# Designing a minibinder against aminoalkylphosphonate N-acetyltransferase

Target, aminoalkylphosphonate N-acetyltransferase from Bacillota (possibly one domain of it): MLRSLTLADMSAIRHINDVSLGYPVTLETTEKQFQKIAQNPKHMLRGFEDHSSQQIIGYVHAEVYESLYSEAGLNVLALAVLPNFQGLGIGKALMQGLEEQAKVAGFAFIRLNSGSHRKEAHAFYQQLGYKGDKTQLRFIKEL

Starting binder, 81 residues: MLIRQNKKGSFAFNVTLYDEDGKATFAGWVFVELDEPLPKLLAFAVDKDNTFYLLIEKKSGKRVLYKGDLLTQKTEKIAEN

This is the structural model for those sequences.
Amino acid sequence: MLRSLTLADMSAIRHINDVSLGYPVTLETTEKQFQKIAQNPKHMLRGFEDHSSQQIIGYVHAEVYESLYSEAGLNVLALAVLPNFQGLGIGKALMQGLEEQAKVAGFAFIRLNSGSHRKEAHAFYQQLGYKGDKTQLRFIKEL
Amino acid sequence: MLIRQNKKGSFAFNVTLYDEDGKATFAGWVFVELDEPLPKLLAFAVDKDNTFYLLIEKKSGKRVLYKGDLLTQKTEKIAEN
């Protein structure tokens, strides 16, 4: 079941980020980021609740994507589902729910980056109608 | 609170709720698709137990009250006059 995330869900979100995305951080860090991100109207968060456990088992996080040369869209920052719940259409439900919300809010597009090695993710997004039409390098400098 | 309305008159509300300690317990966009074309927003209010109320005015001038759930965003008409 798709639903909005609350502070109480951050224990589940921390776990998903650890086991599904490989980002082990403390619950304190996750809750601190929730306080910042959730109160920013340029961020959108949705979860998928497992009916039997009432726990969040997957989530999607997007931000408003603006430029001086296009209408506003969304950039997907994270899409993750617990390993034991993968292959059940949960990722599809999260993305389609985000697409519906983007349409209600008047956003023109949804875009994302996916690492060049993530072939299964690429096939997933293509099956949902996303075009994988560009390759980019990520440049990063620590400050 | 920020409010958006699309070309069909649907609404998106950015809502934050806080506990006694000032921590955000709910924050995010609440999306409402209505069966009324281009309604005028009169009021939006959040109540206990993740419930919201939405009052709109139809083109006819009649008012419709909706009740919804913040988490699921399911919405139902509960009054019209």

The site spanned three patches of the target: the N-terminal stretch through Leu7, the region from Phe34 to Arg46, and a helix end around Val104. Binder Thr25 and Leu71 formed backbone hydrogen bonds with the first, Tyr18 and Trp29 lay against the second, and Phe31 reached the third. All structures and outcomes here were computed predictions, untested by experiment.

## Candidate 1: p.Gln73Glu

With p.Gln73Glu, the complex was predicted to be about as stable as before. Binder residue 73, on strand 7, traded a hydrogen bond to target Ser4 for a salt bridge with Arg46, apparently an even exchange. The starting design remained the incumbent, the best design so far.

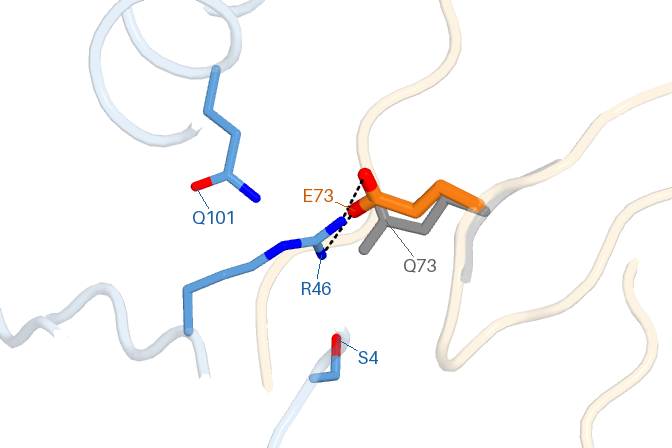
Binder p.Gln73Glu with target Ser4, Arg46 and Gln101, showing the old side chain in gray, the new one in orange and target residues in blue. These views use one predicted model apiece and draw its polar contacts as dashes; the text follows the consensus of the predictions, so the two can differ.

## Candidate 2: p.Asn14Ser

The change p.Asn14Ser was expected to leave affinity essentially intact. On strand 2, the smaller serine still rested against target Pro41. Binder Asn6 and Thr16 gained hydrogen bonds to the target backbone, and Thr16 shifted its packing from target Gln39 to Ala38, without net benefit. The change was not kept.

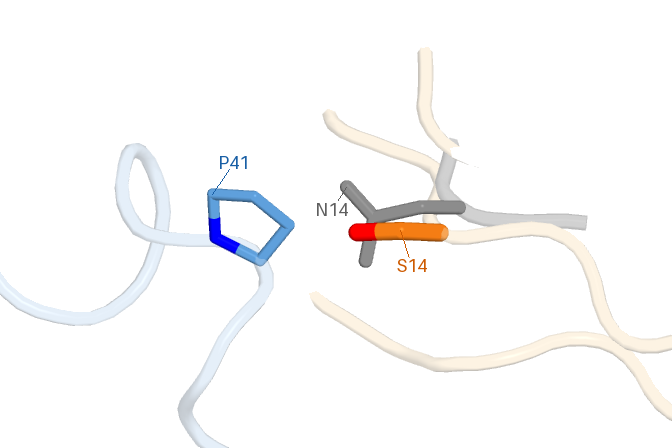
Binder p.Asn14Ser beside target Pro41.

## Candidate 3: p.Asn6Phe + p.Leu71Trp

Together, p.Asn6Phe + p.Leu71Trp likely disfavored complex formation. Binder Asn6, on strand 1, had touched target Val104, while loop residue Leu71 had paired its backbone with target Ser4. The variant could not be placed reliably, so neither aromatic could be singled out. The incumbent stood.

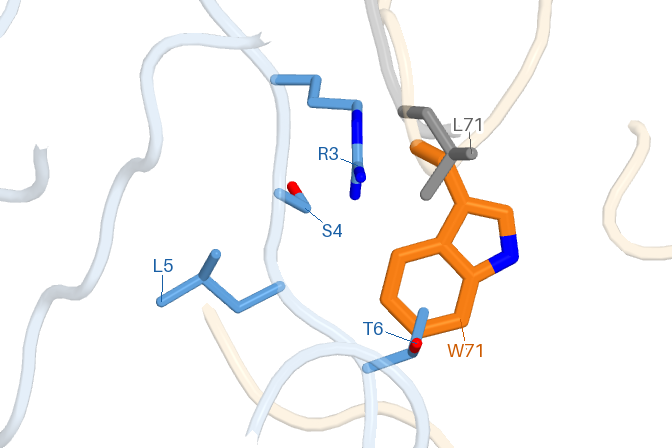
Binder p.Leu71Trp with target Arg3, Ser4, Leu5 and Thr6.

## Candidate 4: p.Leu71Thr

Once the binder acquired p.Leu71Thr, the modelled complex was less stable, and the change was dropped. No dependable pose emerged. Threonine could in principle make the same backbone bond to target Ser4, suggesting that leucine's larger, nonpolar side chain helped position the loop.

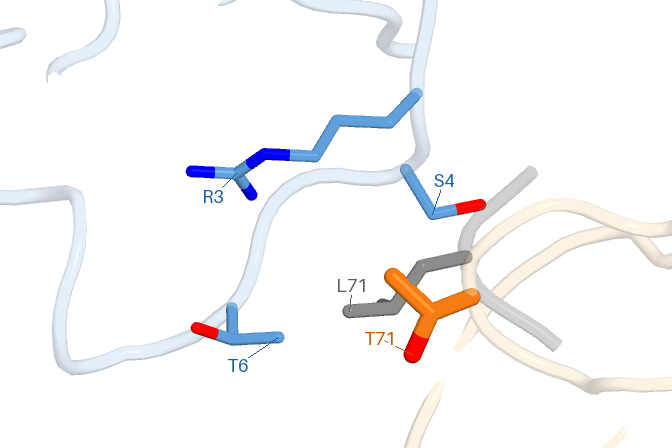
Binder p.Leu71Thr near target Arg3, Ser4 and Thr6.

## Candidate 5: p.Asn6Phe + p.Thr16Phe

The pair p.Asn6Phe + p.Thr16Phe was expected to lower affinity and was discarded. Binder Asn6 had met target Val104, and Thr16, on strand 2, had met target Gln39. Rings may have been too bulky for these small polar positions, but the binding geometry was too uncertain to tell.

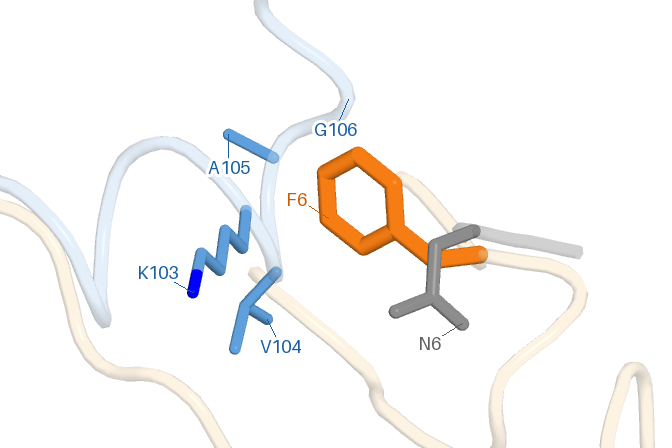
Binder p.Asn6Phe, laid onto the earlier design's pose, with target Lys103, Val104, Ala105 and Gly106.

## Candidate 6: p.Phe11Asp + p.Leu70Phe

Combining p.Phe11Asp + p.Leu70Phe likely hindered complex formation, so the incumbent stayed. Binder Phe11, on strand 2, had only grazed target Val104, as loop residue Leu70 had target Ser4. Those marginal contacts did not explain the result, and the variant's placement was unresolved.

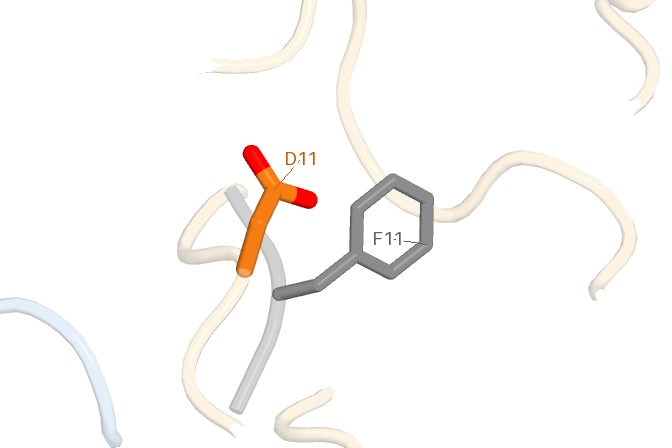
Binder p.Phe11Asp, with no target residue near enough to draw.

## Candidate 7: p.Glu33Val + p.Leu71Lys

With p.Glu33Val + p.Leu71Lys, the complex was predicted to be less stable. Both changes lay in binder loops, where Glu33 had leaned on target Val104 and Leu71 had bonded to target Ser4. Without a trustworthy pose or single changes, their effects could not be separated. Neither was kept.

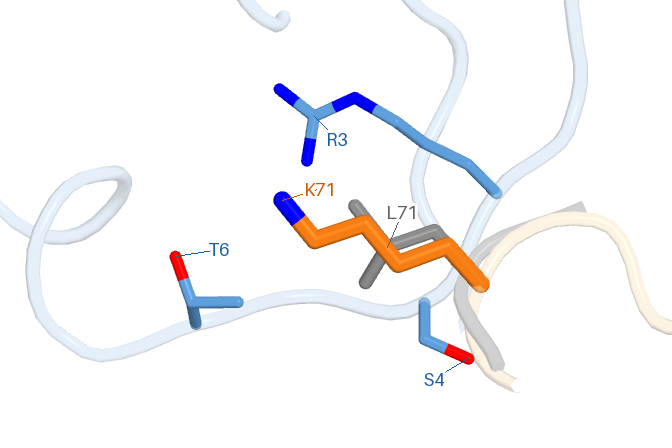
Binder p.Leu71Lys with target Arg3, Ser4 and Thr6.

## Candidate 8: p.Leu71Gln

On its own, p.Leu71Gln was expected to reduce affinity and was set aside. An uncertain pose left the fate of the backbone bond to target Ser4 unknown. Glutamine is close to leucine in size but polar, which pointed to a need for hydrophobic character here.

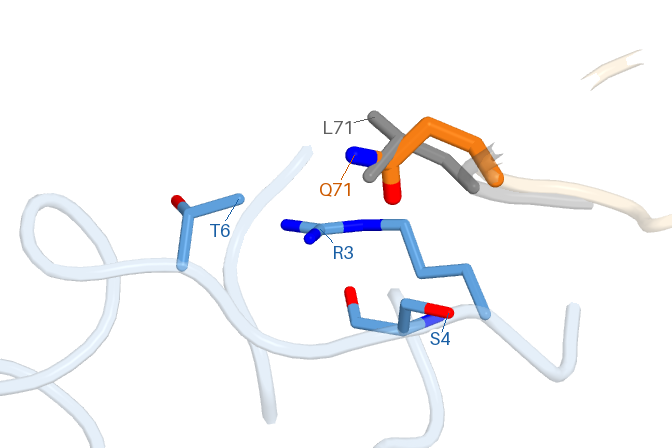
Binder p.Leu71Gln beside target Arg3, Ser4 and Thr6.

## Candidate 9: p.Ala24Arg + p.Leu71Ala

The combination p.Ala24Arg + p.Leu71Ala likely disfavored binding. Binder loop residue Ala24 had hydrogen-bonded through its backbone to target Gln35 and nestled against Gln39. Added bulk at 24 or lost bulk at 71 could have been responsible, but no reliable arrangement was found. The incumbent held.

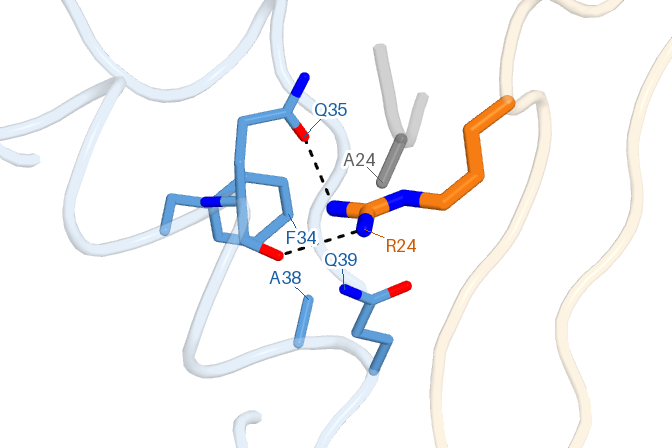
Binder p.Ala24Arg with target Phe34, Gln35, Ala38 and Gln39.

## Candidate 10: p.Ala24Gly

A binder carrying p.Ala24Gly gave a less stable computed complex, with no well-defined pose. Glycine removed the methyl group near target Gln39 and may have loosened the loop that bonded to target Gln35. Alanine was retained.

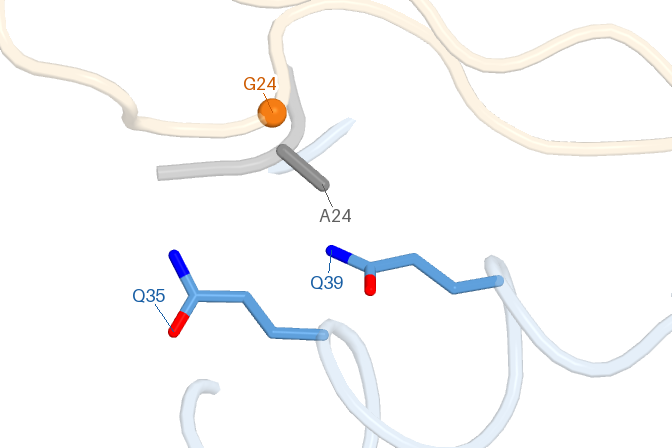
Binder p.Ala24Gly near target Gln35 and Gln39.

## Candidate 11: p.Phe26Leu + p.Leu71Ile

The pair p.Phe26Leu + p.Leu71Ile was expected to raise affinity greatly. Binder Ile71 kept the backbone pairing with target Ser4 and added packing against Arg3, consistent with this position preferring a sizeable aliphatic residue. On strand 3, binder Phe26 had pressed on target Ser4, whereas Leu26 only brushed Ser4, Leu5, Thr6 and Phe34.

Nearby, binder Ala27 gained contact with target Phe34, and binder Thr16 exchanged packing on target Gln39 for a hydrogen bond to the Ala38 backbone. Binder Trp29 left target Pro41 and bonded to the His43 backbone. The smaller residue 26 may have let the sheet settle differently, though neither change was tested alone. This candidate became the incumbent.

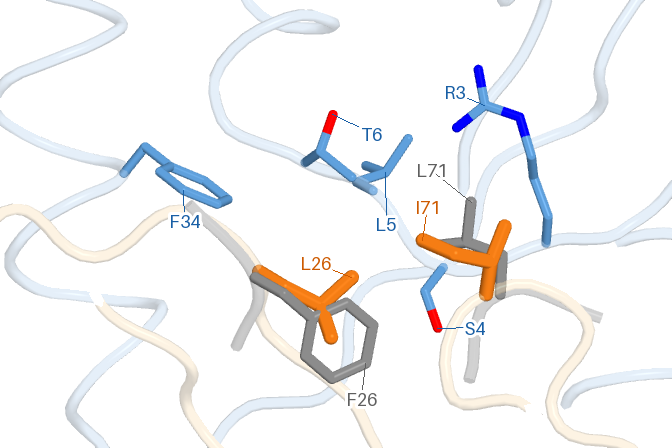
Binder p.Phe26Leu + p.Leu71Ile with target Arg3, Ser4, Leu5, Thr6 and Phe34.

## Candidate 12: p.Gln73Glu

In this background, p.Gln73Glu likely disfavored complex formation strongly. The incumbent's Gln73 hydrogen-bonded to target Ser4, Arg46 and Gln101, while glutamate offered only the Arg46 salt bridge. An amide both donates and accepts hydrogen bonds, and losing this richer network plausibly explained why a previously neutral change became costly. Glutamine stayed.

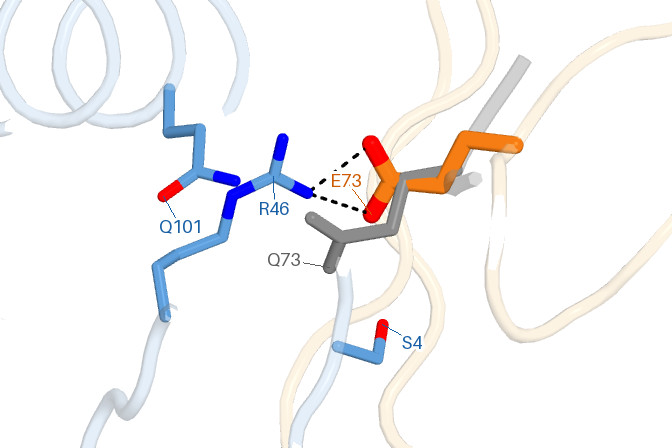
Binder p.Gln73Glu among target Ser4, Arg46 and Gln101.

## Candidate 13: p.Gln5Arg

With p.Gln5Arg, the complex was predicted to be more stable. Binder Gln5, on strand 1, had skimmed target Ala105 and Gly106, and arginine added only a faint touch on Val104. Such light contacts did not explain the gain. The change was carried into the incumbent.

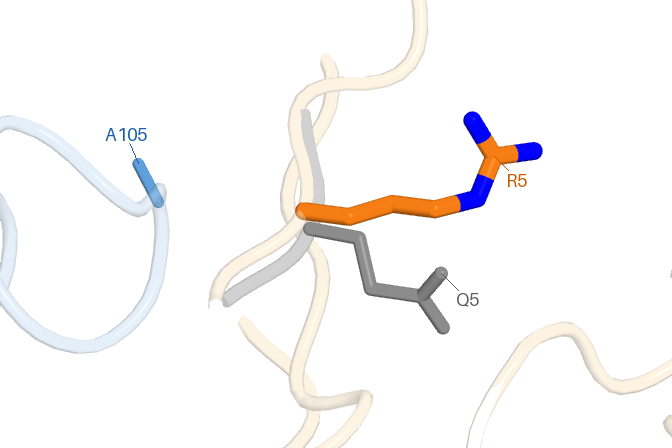
Binder p.Gln5Arg near target Ala105.

## Candidate 14: p.Gly28Ala + p.Gln73Glu

The pair p.Gly28Ala + p.Gln73Glu was expected to leave affinity about the same and was not adopted. Binder Ala28, on strand 3, scarcely reached target Ser4, like the glycine before it. Glu73 made the salt bridge with target Arg46, this time keeping the hydrogen bond to Gln101 and packing against Ser4. Those contacts may have offset the loss of the amide, but the roles of binder Ala28 and Arg5 were not separated.

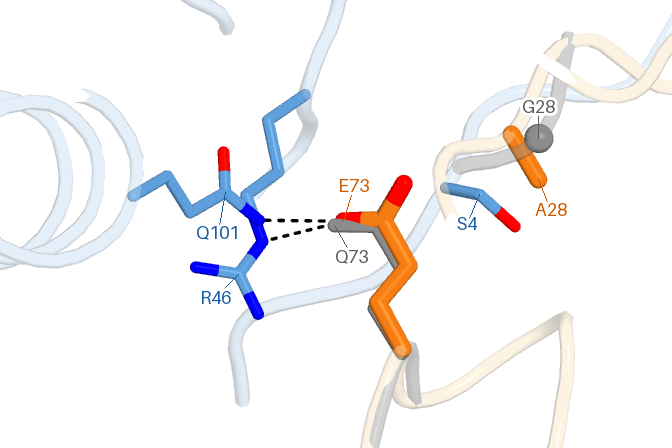
Binder p.Gly28Ala + p.Gln73Glu with target Ser4, Arg46 and Gln101.

## Candidate 15: p.Gly28Ala + p.Glu33Tyr

Together, p.Gly28Ala + p.Glu33Tyr likely worked against complex formation. Binder Tyr33 preserved the contact with target Val104 and added a hydrogen bond to Glu100, while binder Ala28 again only grazed target Ser4. Binder Gln73, however, lost its bond to target Arg46, perhaps outweighing the gain. Both changes were dropped.

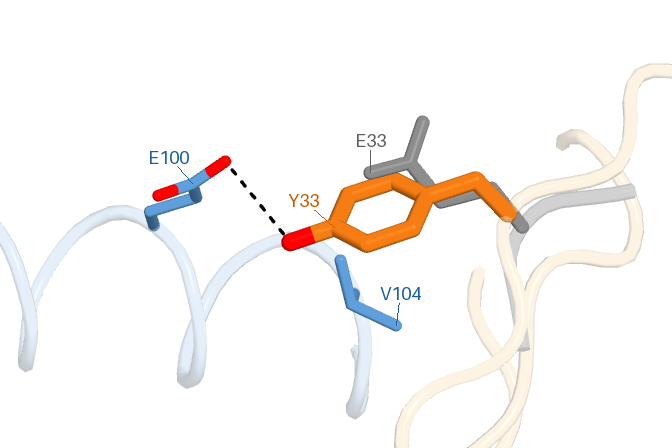
Binder p.Glu33Tyr beside target Glu100 and Val104.

## Candidate 16: p.Arg5Asn + p.Ala12Phe

With p.Arg5Asn + p.Ala12Phe, the modelled complex was far less stable. Binder Asn5 lost arginine's light contacts. On strand 2, Phe12 reached target Met44 and Phe107 as well as Ala105, which alanine had already touched. Binder Ser10 gained a hydrogen bond to the target Val104 backbone, but binder Asn6 lost its bond to that of Lys103. Either the missing arginine or crowding by the ring could have been responsible. The incumbent was retained.

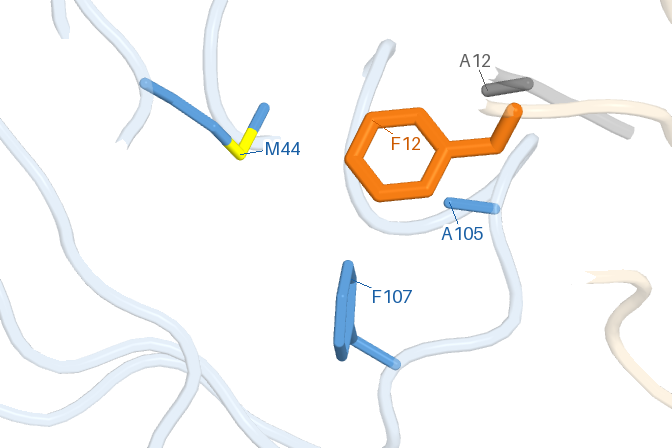
Binder p.Ala12Phe with target Met44, Ala105 and Phe107.

## Final design: p.Gln5Arg + p.Phe26Leu + p.Leu71Ile

Candidate 13 was the best overall, predicted to bind far better than the start, with a confidently modelled interface.

Final sequence: MLIRRNKKGSFAFNVTLYDEDGKATLAGWVFVELDEPLPKLLAFAVDKDNTFYLLIEKKSGKRVLYKGDLITQKTEKIAEN

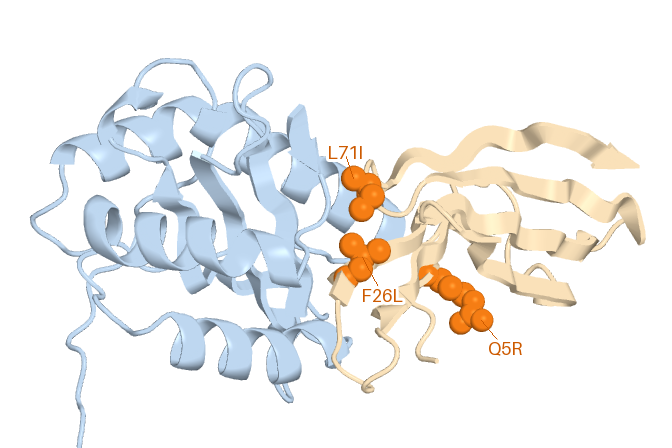
The whole final complex, with the target pale blue, the binder pale orange and side chains differing from the start as orange spheres.

## What this target wants from a binder

The predictions favored backbone pairing along the target's N-terminal stretch, with binder Thr25, Ala27 and Ile71 bonded to target Leu7, Leu5 and Ser4, respectively. Binder position 71 appeared to need a sizeable aliphatic side chain and did best as isoleucine alongside Leu26. Also favored were alanine at 24, arginine at 5, and glutamine at 73, which linked target Ser4, Arg46 and Gln101.

Binder aromatics covered much of the remaining site, although they were never varied: Tyr18 on target Gln39, Trp29 on Pro41 and Met44, and Phe31 on Met44, Gln101 and Val104.

The predictions argued against polar residues at binder position 71 and glycine at 24, while glutamate at 73 was neutral at best. New aromatics at 6, 12, 16, 33, 70 and 71 appeared only in unfavorable pairs, which suggested caution without establishing individual blame. Added contacts did not ensure better predicted binding, particularly when existing hydrogen bonds were lost.